User: The target is ADP-ribosylation factor-like protein 1 from Protostomia, and the binder is an antibody Fv, numbered sequentially along each chain.

Target sequence: MKVLLVDEYRSVVGGFNTRAGVYSYFKSLFGYREMRILILGLDGAGKTTILYRLQVGEVVTTIPTIGFNVEQVTYKNLTFQVWDLGGQTSIRPYWRCYYSNTDAIIYVVDSSDRDRIGISKEELLAMLKEEELRDAILVILANKQDMKNCMSVAEVHRALGLENLKDRTFQIFKTSAKEGEGLNDSMDWLSNALQSKL

Starting design: VH: EVQLVESGGGLVKPGGSLKLSCAASGFDFSRYGMSWVRQSPEKRLEWVAEVYGTTGLKYYPDTLTGRFTISRDNAKNTLYLEMTSLRSEDTAMYYCASYIGYEDYWGQGTLVTVSA VL: DIVMTQSPSSLAVSVGEKVTMSCRSSQSLLIKSKNINLLAWFQQKPGQSPKMLIYWASNRASGVPDRFTGSGSGTDFTLTISSVQAEDLAVYYCKQGLDDETFGGGTKLEIK

Predicted complex (target, then binder):
């Protein structure tokens, strides 16, 4: 399957120069320092669509020794890595290989998937206990808000138990990756939070 | 203190080659991108190349693609620019530079003269 | 490439005078979602490397005196020196950071 051409993606998202847009802003904010960002969540949450809407570059898929896929895009000083949470306990140690030097986590939740929100909470909390992720900025995307009868942001916040997080810089955002809503606000917040972290 | 020191410039004939070096110190070199910027005798500034540390990704302006190769050796904290097929219009002062914590850092420059 | 055009190419003023110089880009440099213009001003004193004075069109870099002010948005930008000092003898460059960085041709400031 071919990746959409960058110009076609830009026409859907509207208005940015596809190679210069969000990346140029991040370069201006953070200079040449390399930044590593994880995009995580259960399968089907919309992580890959979000990655494409960031307009960073071409996605490269890597398959580690045991069956989970890491999607990665790197452009200049930015690296995004994406994989599905959940699955067999035997593969989870291999996730730790990707936690080192992580500056931020974007945690994506399917707001229409009430059946799995409890699993999404468990995966989030387990991930936040990892020592390598202690200092990472957390952004939660309540995604798929375009779906009929989806959970509100307040419902997602409560279902994930976010009121109980302490000593962690985080924020939750309403998004629809399909319709391109909310992503700019979340990236604006993330860039400011990363700047404050020094 | 951040320091960048270029070397390797000199006089070369058209069609020749040179390899410039930039020694870096005072920061975690492998975590930052590095660039080359040149300044013509007419004082025009032009970005020439950049390279990122952990990924090794390289970027060039469209007008210069193919003749210049940027590279780095993170073990030696050294940035390189290999220039081939040199032309008189490549005569310039070549600076290495980086942007660290919202501050720019430049070396003193190394002069390349391309003349018959 | 985004073309950056500076004017004037040179000017000469006495110490204490106000100086204004212009930079125009062939495309808008405004990132609408952040309301930030990706335009920087650099100063290059004789015999020295360039040094950033202003980033995001109007933010002074560390250690830059208050007499330097950047303004403008979109395609039109201005650097103002409110009371020129002898040490301000330099060439001033604008640079866009939106795509494949390009510099303006420079404005040479001379002190009478």
């Amino acid at each position: 399957m071919k990746v959409l051409l960058v110009d076609e993606y830009r026409s859907v998202v509207g208005g940015f120069n596809t190679r210069a847009g969000v990346y140029s802003y991040f370069k201006s904010l953070f200079g040449y320092r390399e930044m590593r960002i994880l995009i995580l969540g259960l399968d089907g949450a919309g992580k890959t669509t979000i990655l494409y809407r960031l307009q960073v570059g071409e996605v490269v898929t890597t398959i580690p020794t045991i069956g989970f896929n890491v999607e990665q895009v790197t452009y200049k000083n930015l690296t995004f890595q994406v994989w599905d949470l959940g699955g067999q306990t035997s593969i989870r140690p291999y996730w730790r290989c990707y936690y080192s030097n992580t500056d931020a986590i974007i945690y994506v939740v399917d707001s229409s998937d009430r059946d799995r929100i409890g699993i999404s909470k468990e995966e989030l909390l387990a991930m936040l206990k990892e020592e390598e992720l202690r200092d990472a900025i957390l952004v939660i995307l309540a995604n798929k808000q375009d779906m009929k009868n989806c959970m509100s942001v307040a419902e997602v916040h409560r279902a994930l138990g976010l009121e109980n997080l302490k000593d962690r810089t985080f924020q939750i955002f309403k998004t629809s990756a399909k319709e391109g809503e909310g992503l700019n606000d979340s990236m604006d917040w993330l860039s400011n939070a990363l700047q404050s972290k020094l | 203190e951040v320091q960048l020191v270029e070397s390797g410039g000199g006089l070369v004939k058209p069609g020749g080659s040179l390899k410039l070096s930039c020694a870096a110190s005072g920061f975690d070199f492998s975590r930052y991108g590095m660039s080359w910027v040149r300044q013509s005798p007419e004082k025009r500034l032009e970005w020439v190349a950049e390279v990122y540390g952990t990924t090794g990704l390289k970027y060039y302006p469209d007008t210069l693609t193919g003749r210049f190769t940027i590279s780095r050796d993170n073990a030696k904290n050294t940035l390189y620019l290999e220039m081939t097929s040199l032309r008189s219009e490549d005569t310039a002062m070549y600076y290495c530079a980086s942007y660290i914590g919202y501050e720019d850092y430049w070396g003193q420059g190394t002069l390349v003269t391309v003349s018959a | 490439d985004i073309v950056m055009t500076q004017s004037p190419s040179s000017l000469a003023v006495s110490v204490g005078e106000k100086v204004t110089m212009s930079c125009r880009s062939s495309q808008s440099l405004l990132i609408k979602s952040k309301n930030i213009n990706l335009l920087a001003w650099f100063q290059q004193k004789p015999g020295q490397s360039p040094k950033m004075l202003i980033y995001w069109a109007s933010n002074r870099a560390s250690g830059v005196p208050d007499r330097f002010t950047g303004s403008g948005s979109g395609t039109d930008f201005t650097l103002t020196i409110s009371s020129v000092q002898a040490e301000d003898l330099a060439v001033y460059y604008c640079k866009q950071g939106l795509d494949d960085e390009t510099f303006g041709g420079g404005t040479k400031l001379e002190i009478k």

Where does the antibody sit?

Advisor: The heavy-chain loops meet the target's G31 to E34 loop and its T74 to N77 stretch. The light chain lies against the target helix running through S24 to L29 and reaches target D188. All structures and outcomes here are computed rather than measured, with each mutation's effect inferred from a predicted interface. Each mutant is compared with the template, the best design so far.

User: Does heavy-chain Y59->F + light-chain L98->A favour or disfavour binding?

Advisor: It is predicted to disfavour binding strongly. Heavy-chain Y59 rests against target Y75 and K76 and hydrogen-bonds to the K76 backbone, while light-chain L98 only grazes target S24. The mutant has no reliable pose. Phenylalanine lacks the hydroxyl for that bond, a plausible cause, though the mutations are not separated.

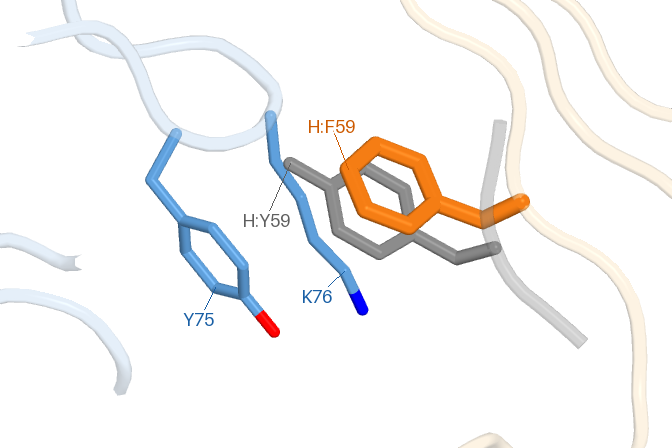
Heavy-chain Y59->F beside target Y75 and K76, with the old side chain gray, the new one orange and target residues blue. In every panel, a dashed line is a polar contact in that particular model; the text follows the consensus of the predictions, so the two can differ.

User: Will heavy-chain Y59->Q let the antibody engage the target more strongly?

Advisor: No, far less strongly, by prediction. The model cannot place this mutant with confidence. Glutamine can form hydrogen bonds, but it is shorter and more flexible than tyrosine and has no ring to lay against target Y75 and K76. Polarity alone seems insufficient.

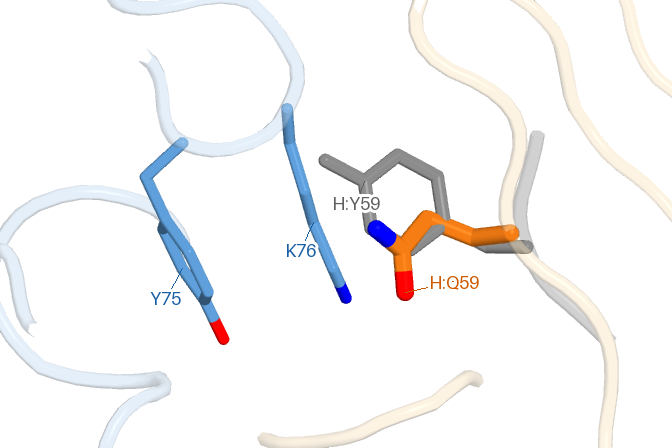
Heavy-chain Y59->Q near target Y75 and K76.

User: Evaluate heavy-chain Y59->L: better binder, worse binder, or equivalent?

Advisor: A much worse predicted binder, again without a dependable pose. Leucine is hydrophobic but cannot bond to the target K76 backbone. Together, these mutants suggest that the position needs tyrosine's ring and hydroxyl in combination.

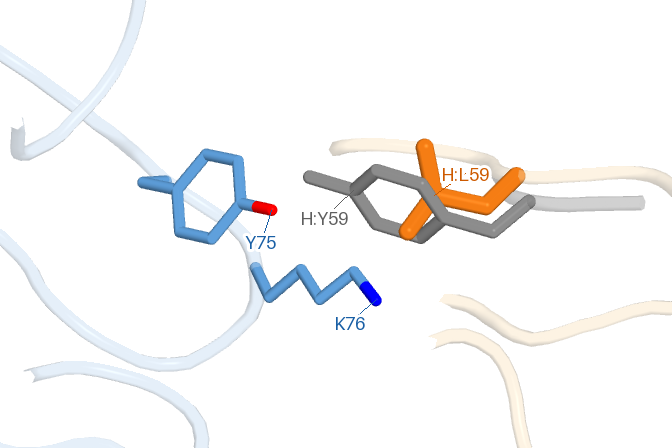
Heavy-chain Y59->L near target Y75 and K76.

User: How does heavy-chain G53->S + T55->R affect binding?

Advisor: It favours binding in the prediction and becomes the template. Heavy-chain S53 keeps glycine's backbone hydrogen bond to target E34, while R55 lies against target Q72, where threonine met T74. The pose shifts, bringing heavy-chain T54 against target T74 and T79 and giving light-chain D100 a salt bridge with target K76. The gain may come from this reseating, and neither mutation can be credited alone.

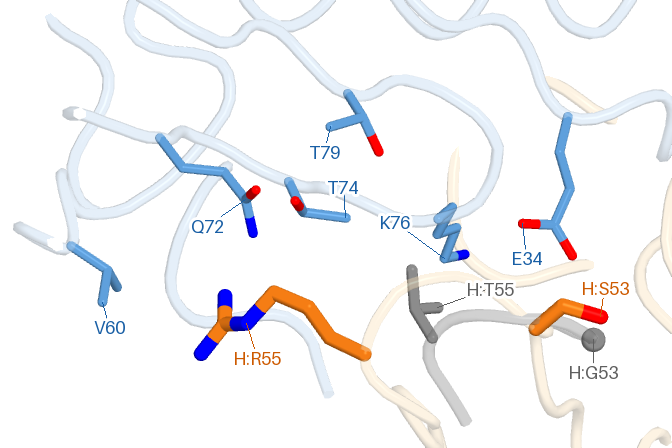
Heavy-chain G53->S + T55->R with target E34, Q72, T74, K76 and T79.

User: Will heavy-chain G33->E + R55->S strengthen engagement?

Advisor: No, it is expected to be far weaker. In the template, heavy-chain G33 pairs backbone to backbone with target Y32, and heavy-chain R55 touches target Q72. No trustworthy pose remains. Glutamate may crowd that close backbone approach, but losing the arginine could also contribute.

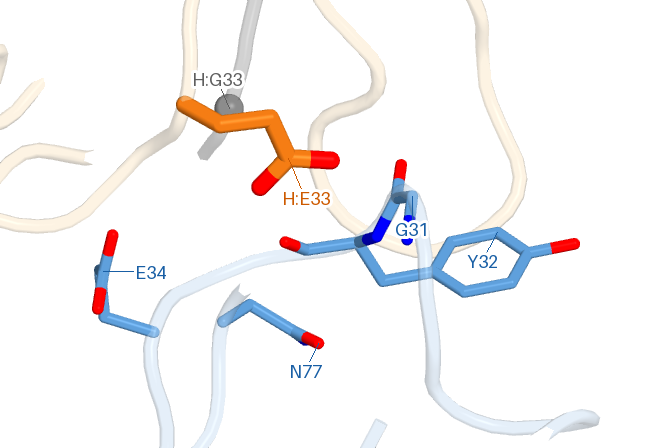
Heavy-chain G33->E with target G31, Y32, E34 and N77.

User: Is heavy-chain R31->Y + S53->T a better, worse or equivalent binder?

Advisor: Much worse, as modelled. Heavy-chain R31 lies against target R33 and N101, and both it and heavy-chain S53 make backbone hydrogen bonds to target E34. Tyrosine would remove the like-charge pairing with target R33, yet the mutant cannot be placed reliably. The ring or threonine's extra methyl may disturb the fit around target E34.

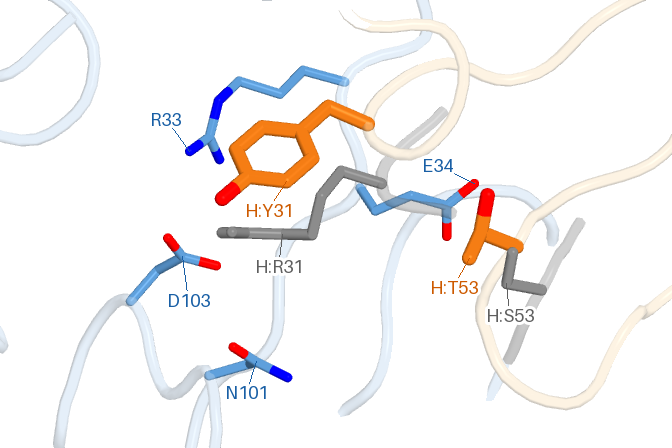
Heavy-chain R31->Y + S53->T with target R33, E34, N101 and D103.

User: Comment on whether heavy-chain T54->S + Y99->L favours binding.

Advisor: It is predicted to disfavour binding. At heavy-chain 54, serine keeps the backbone bond to target E34 and gains a hydrogen bond to T79, but loses the side-chain bond to E34 and the packing on T74 and T79. At heavy-chain 99, leucine keeps the backbone bond to target Y32 but no longer packs against it. Either loss of packing could matter.

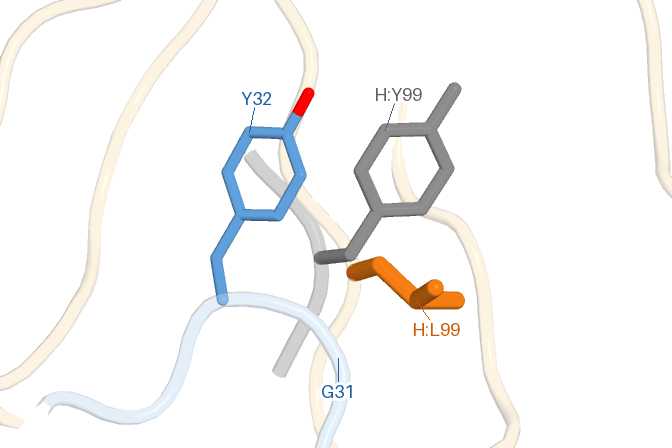
Heavy-chain Y99->L beside target G31 and Y32.

User: Will heavy-chain L57->N make the antibody engage more strongly?

Advisor: Yes, more strongly in the model, and it is the new template. Leucine rests on target T74, whereas asparagine hydrogen-bonds to the target K76 backbone. Some packing is lost elsewhere, and light-chain K34 gains a hydrogen bond to target S191. A small amide probably suits this accessible stretch of backbone better than a hydrophobic group.

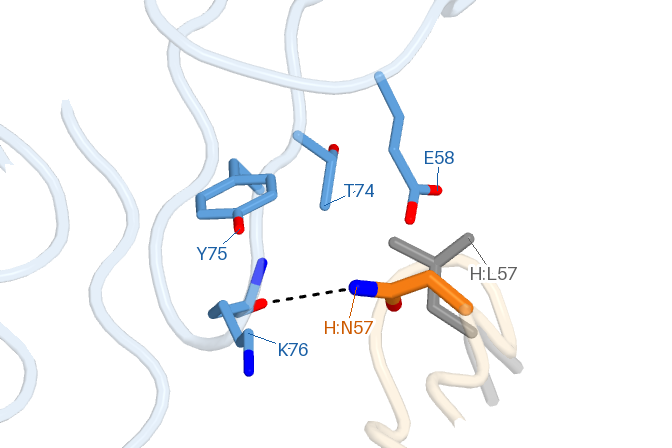
Heavy-chain L57->N with target E58, T74, Y75 and K76.

User: Evaluate light-chain W56->T: better, worse or equivalent?

Advisor: A far worse predicted binder. Tryptophan covers target S28 and L29 and hydrogen-bonds to the S28 backbone, while threonine scarcely reaches S28. Light-chain K34 also loses its bonds to target S191 and N192, although light-chain I36 picks up target Y25. The large ring seems to steady the light chain on this helix.

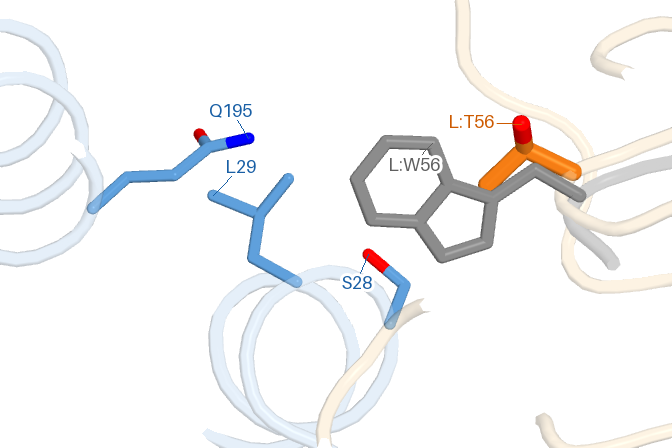
Light-chain W56->T with target S28, L29 and Q195.

User: Does light-chain L38->N favour or disfavour binding?

Advisor: It favours predicted binding and is carried forward. Leucine sits against target S24 and S28. Asparagine gives up S24 but stays on S28 and hydrogen-bonds to it, so a polar partner appears to suit this serine. Elsewhere, heavy-chain E50 settles against target Y32, light-chain K34 against target L29, and light-chain D99 bonds to target Y75.

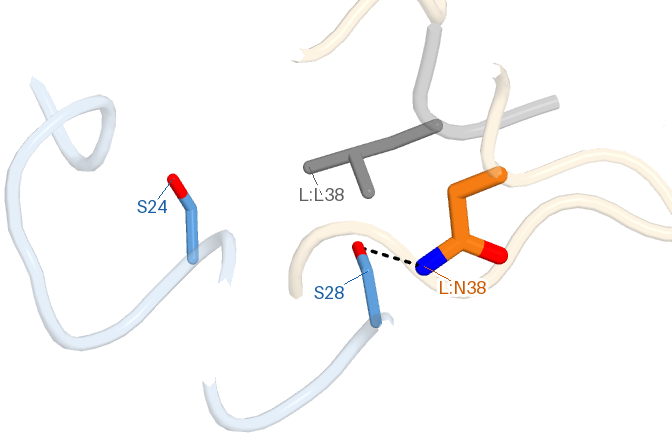
Light-chain L38->N beside target S24 and S28.

User: Will heavy-chain I100->L give stronger engagement?

Advisor: No, the prediction is about the same, so the template stays. Both isomers only brush target L29, F30 and G31, which probably explains why their branching matters little. A new contact between light-chain D99 and target Y23 brings no evident benefit.

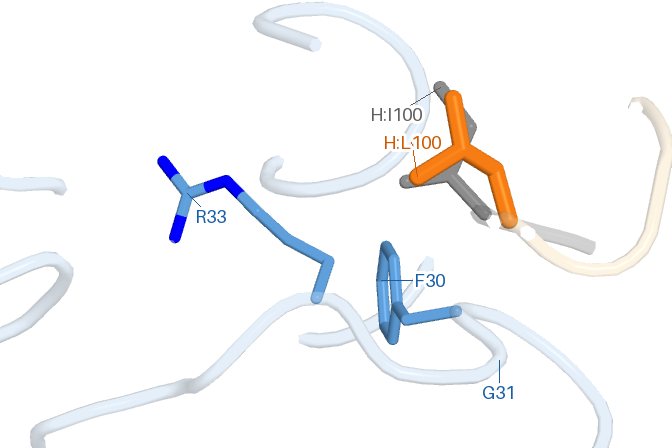
Heavy-chain I100->L near target F30, G31 and R33.

User: Is heavy-chain E50->W + G101->Y better, worse or equivalent?

Advisor: It is computed to be a worse binder. At heavy-chain 50, tryptophan still bonds to and packs against target Y32 but forfeits glutamate's salt bridge with target K76. At heavy-chain 101, tyrosine reaches target L198, where glycine made only glancing contacts with L29 to G31. The light chain gains some packing, while heavy-chain T54 and R55 lose some. The missing charge pair is a likely cost, though it is not isolated.

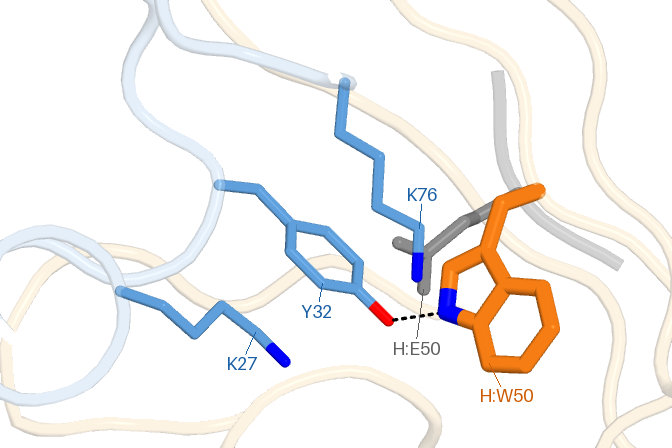
Heavy-chain E50->W with target K27, Y32 and K76.

User: What does heavy-chain R55->G do for binding?

Advisor: It disfavours binding in the model. Arginine now lies across target Q72 and T74, and glycine makes no lasting contact. Heavy-chain S53 gains a hydrogen bond to target E34, but heavy-chain T54 loses its bonds there, and heavy-chain S35 loses its bond to target Y32. The long side chain may hold this loop in place, with glycine's flexibility adding to the loss.

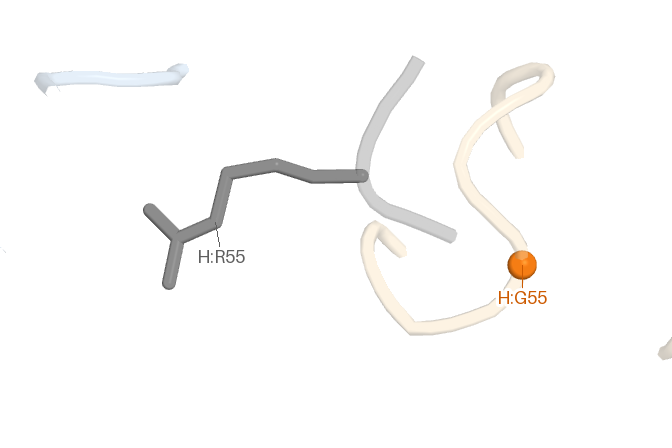
Heavy-chain R55->G, with the old binder laid onto the new pose and no target residue close enough to draw.

User: Will heavy-chain Y99->F let the antibody engage more strongly?

Advisor: No, it is expected to engage about as strongly, and the template keeps tyrosine. Phenylalanine loses the hydrogen bond to target K27 and the packing on G31, but retains both packing and backbone pairing with target Y32. The hydroxyl seems dispensable. The ring may matter more, since leucine lost the packing on Y32, although that mutant carried another change.

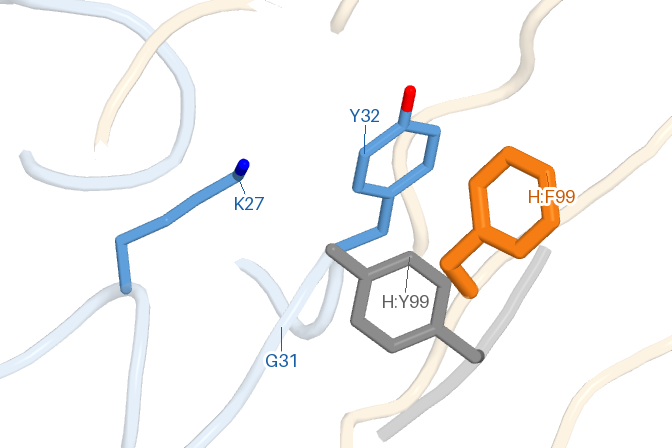
Heavy-chain Y99->F with target K27, G31 and Y32.

User: Evaluate heavy-chain S35->D: better, worse or equivalent?

Advisor: A worse predicted binder. Serine and aspartate both touch and hydrogen-bond to target Y32, so the direct contacts do not explain it. Heavy-chain E50, T54 and R55 lose packing on target Y32, R36 and Q72, respectively. An extra negative charge near heavy-chain E50 may unsettle the pocket.

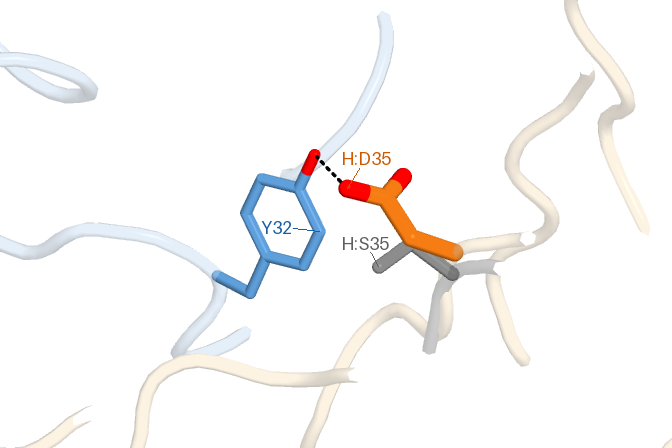
Heavy-chain S35->D beside target Y32.

User: Does heavy-chain S53->G + light-chain S33->G favour or disfavour binding?

Advisor: It is predicted to disfavour binding. Heavy-chain 53 keeps its backbone bond to target E34, and light-chain 33, already only skimming target Y25 and D188, now skims just D188. Heavy-chain E50 loses packing on target Y32, and heavy-chain T54 on target R36 and T79. The glycines may loosen their loops, but their effects cannot be told apart.

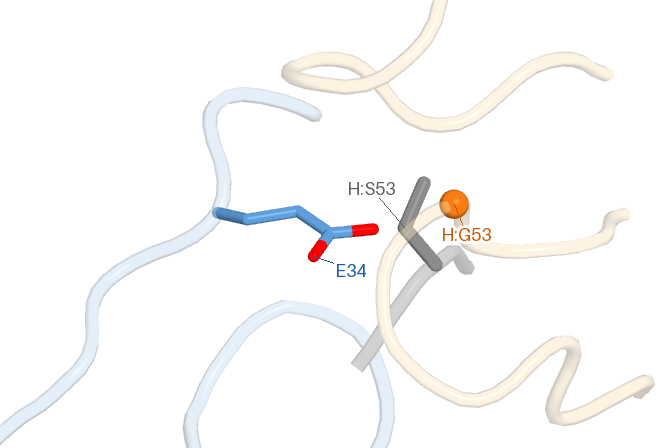
Heavy-chain S53->G beside target E34.

User: Which design comes out best overall?

Advisor: The one carrying heavy-chain G53->S + T55->R + L57->N + light-chain L38->N. Its predicted binding is far better than the starting design's, and its interface is modelled with confidence.

Final design: VH: EVQLVESGGGLVKPGGSLKLSCAASGFDFSRYGMSWVRQSPEKRLEWVAEVYSTRGNKYYPDTLTGRFTISRDNAKNTLYLEMTSLRSEDTAMYYCASYIGYEDYWGQGTLVTVSA VL: DIVMTQSPSSLAVSVGEKVTMSCRSSQSLLIKSKNINNLAWFQQKPGQSPKMLIYWASNRASGVPDRFTGSGSGTDFTLTISSVQAEDLAVYYCKQGLDDETFGGGTKLEIK

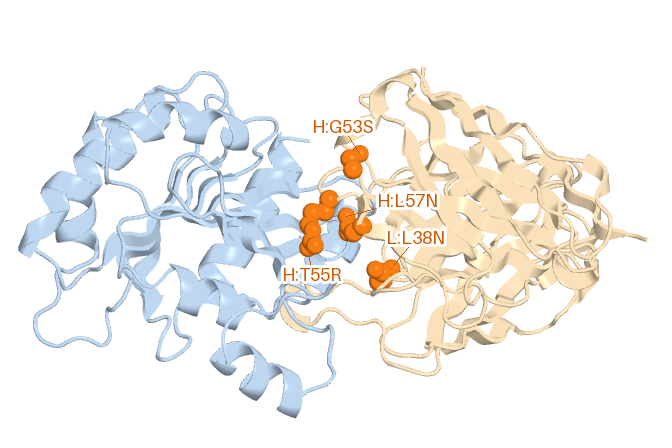
The whole final complex, with the target pale blue, the binder pale orange and side chains that differ from the start as orange spheres.

User: What does this target want from a binder?

Advisor: The predictions favour a close fit around target Y32. Heavy-chain G33 and Y99 pair with its backbone, while heavy-chain S35 and E50 bond to its side chain. That suggests glycine at heavy-chain 33, a small neutral residue at 35 and an aromatic ring at 99.

Target K76 takes acidic partners, heavy-chain E50 and light-chain D99 and D100, and its backbone accepts bonds from heavy-chain N57 and Y59. Beside it, the predictions favour heavy-chain S53 and T54 at target E34, with the long R55 across target Q72 and T74. On the helix, they favour the broad ring of light-chain W56 over target L29 and the amide of light-chain N38 at target S28.

They argue against replacing heavy-chain Y59, shrinking light-chain W56 or heavy-chain R55, and putting an acid at heavy-chain 35. Less certainly, because those mutations come in pairs, they discourage enlarging heavy-chain G33 or removing the charge of heavy-chain E50. Where leucine faces target backbone or a serine hydroxyl, as at heavy-chain 57 and light-chain 38, they favour a small side chain that can hydrogen-bond.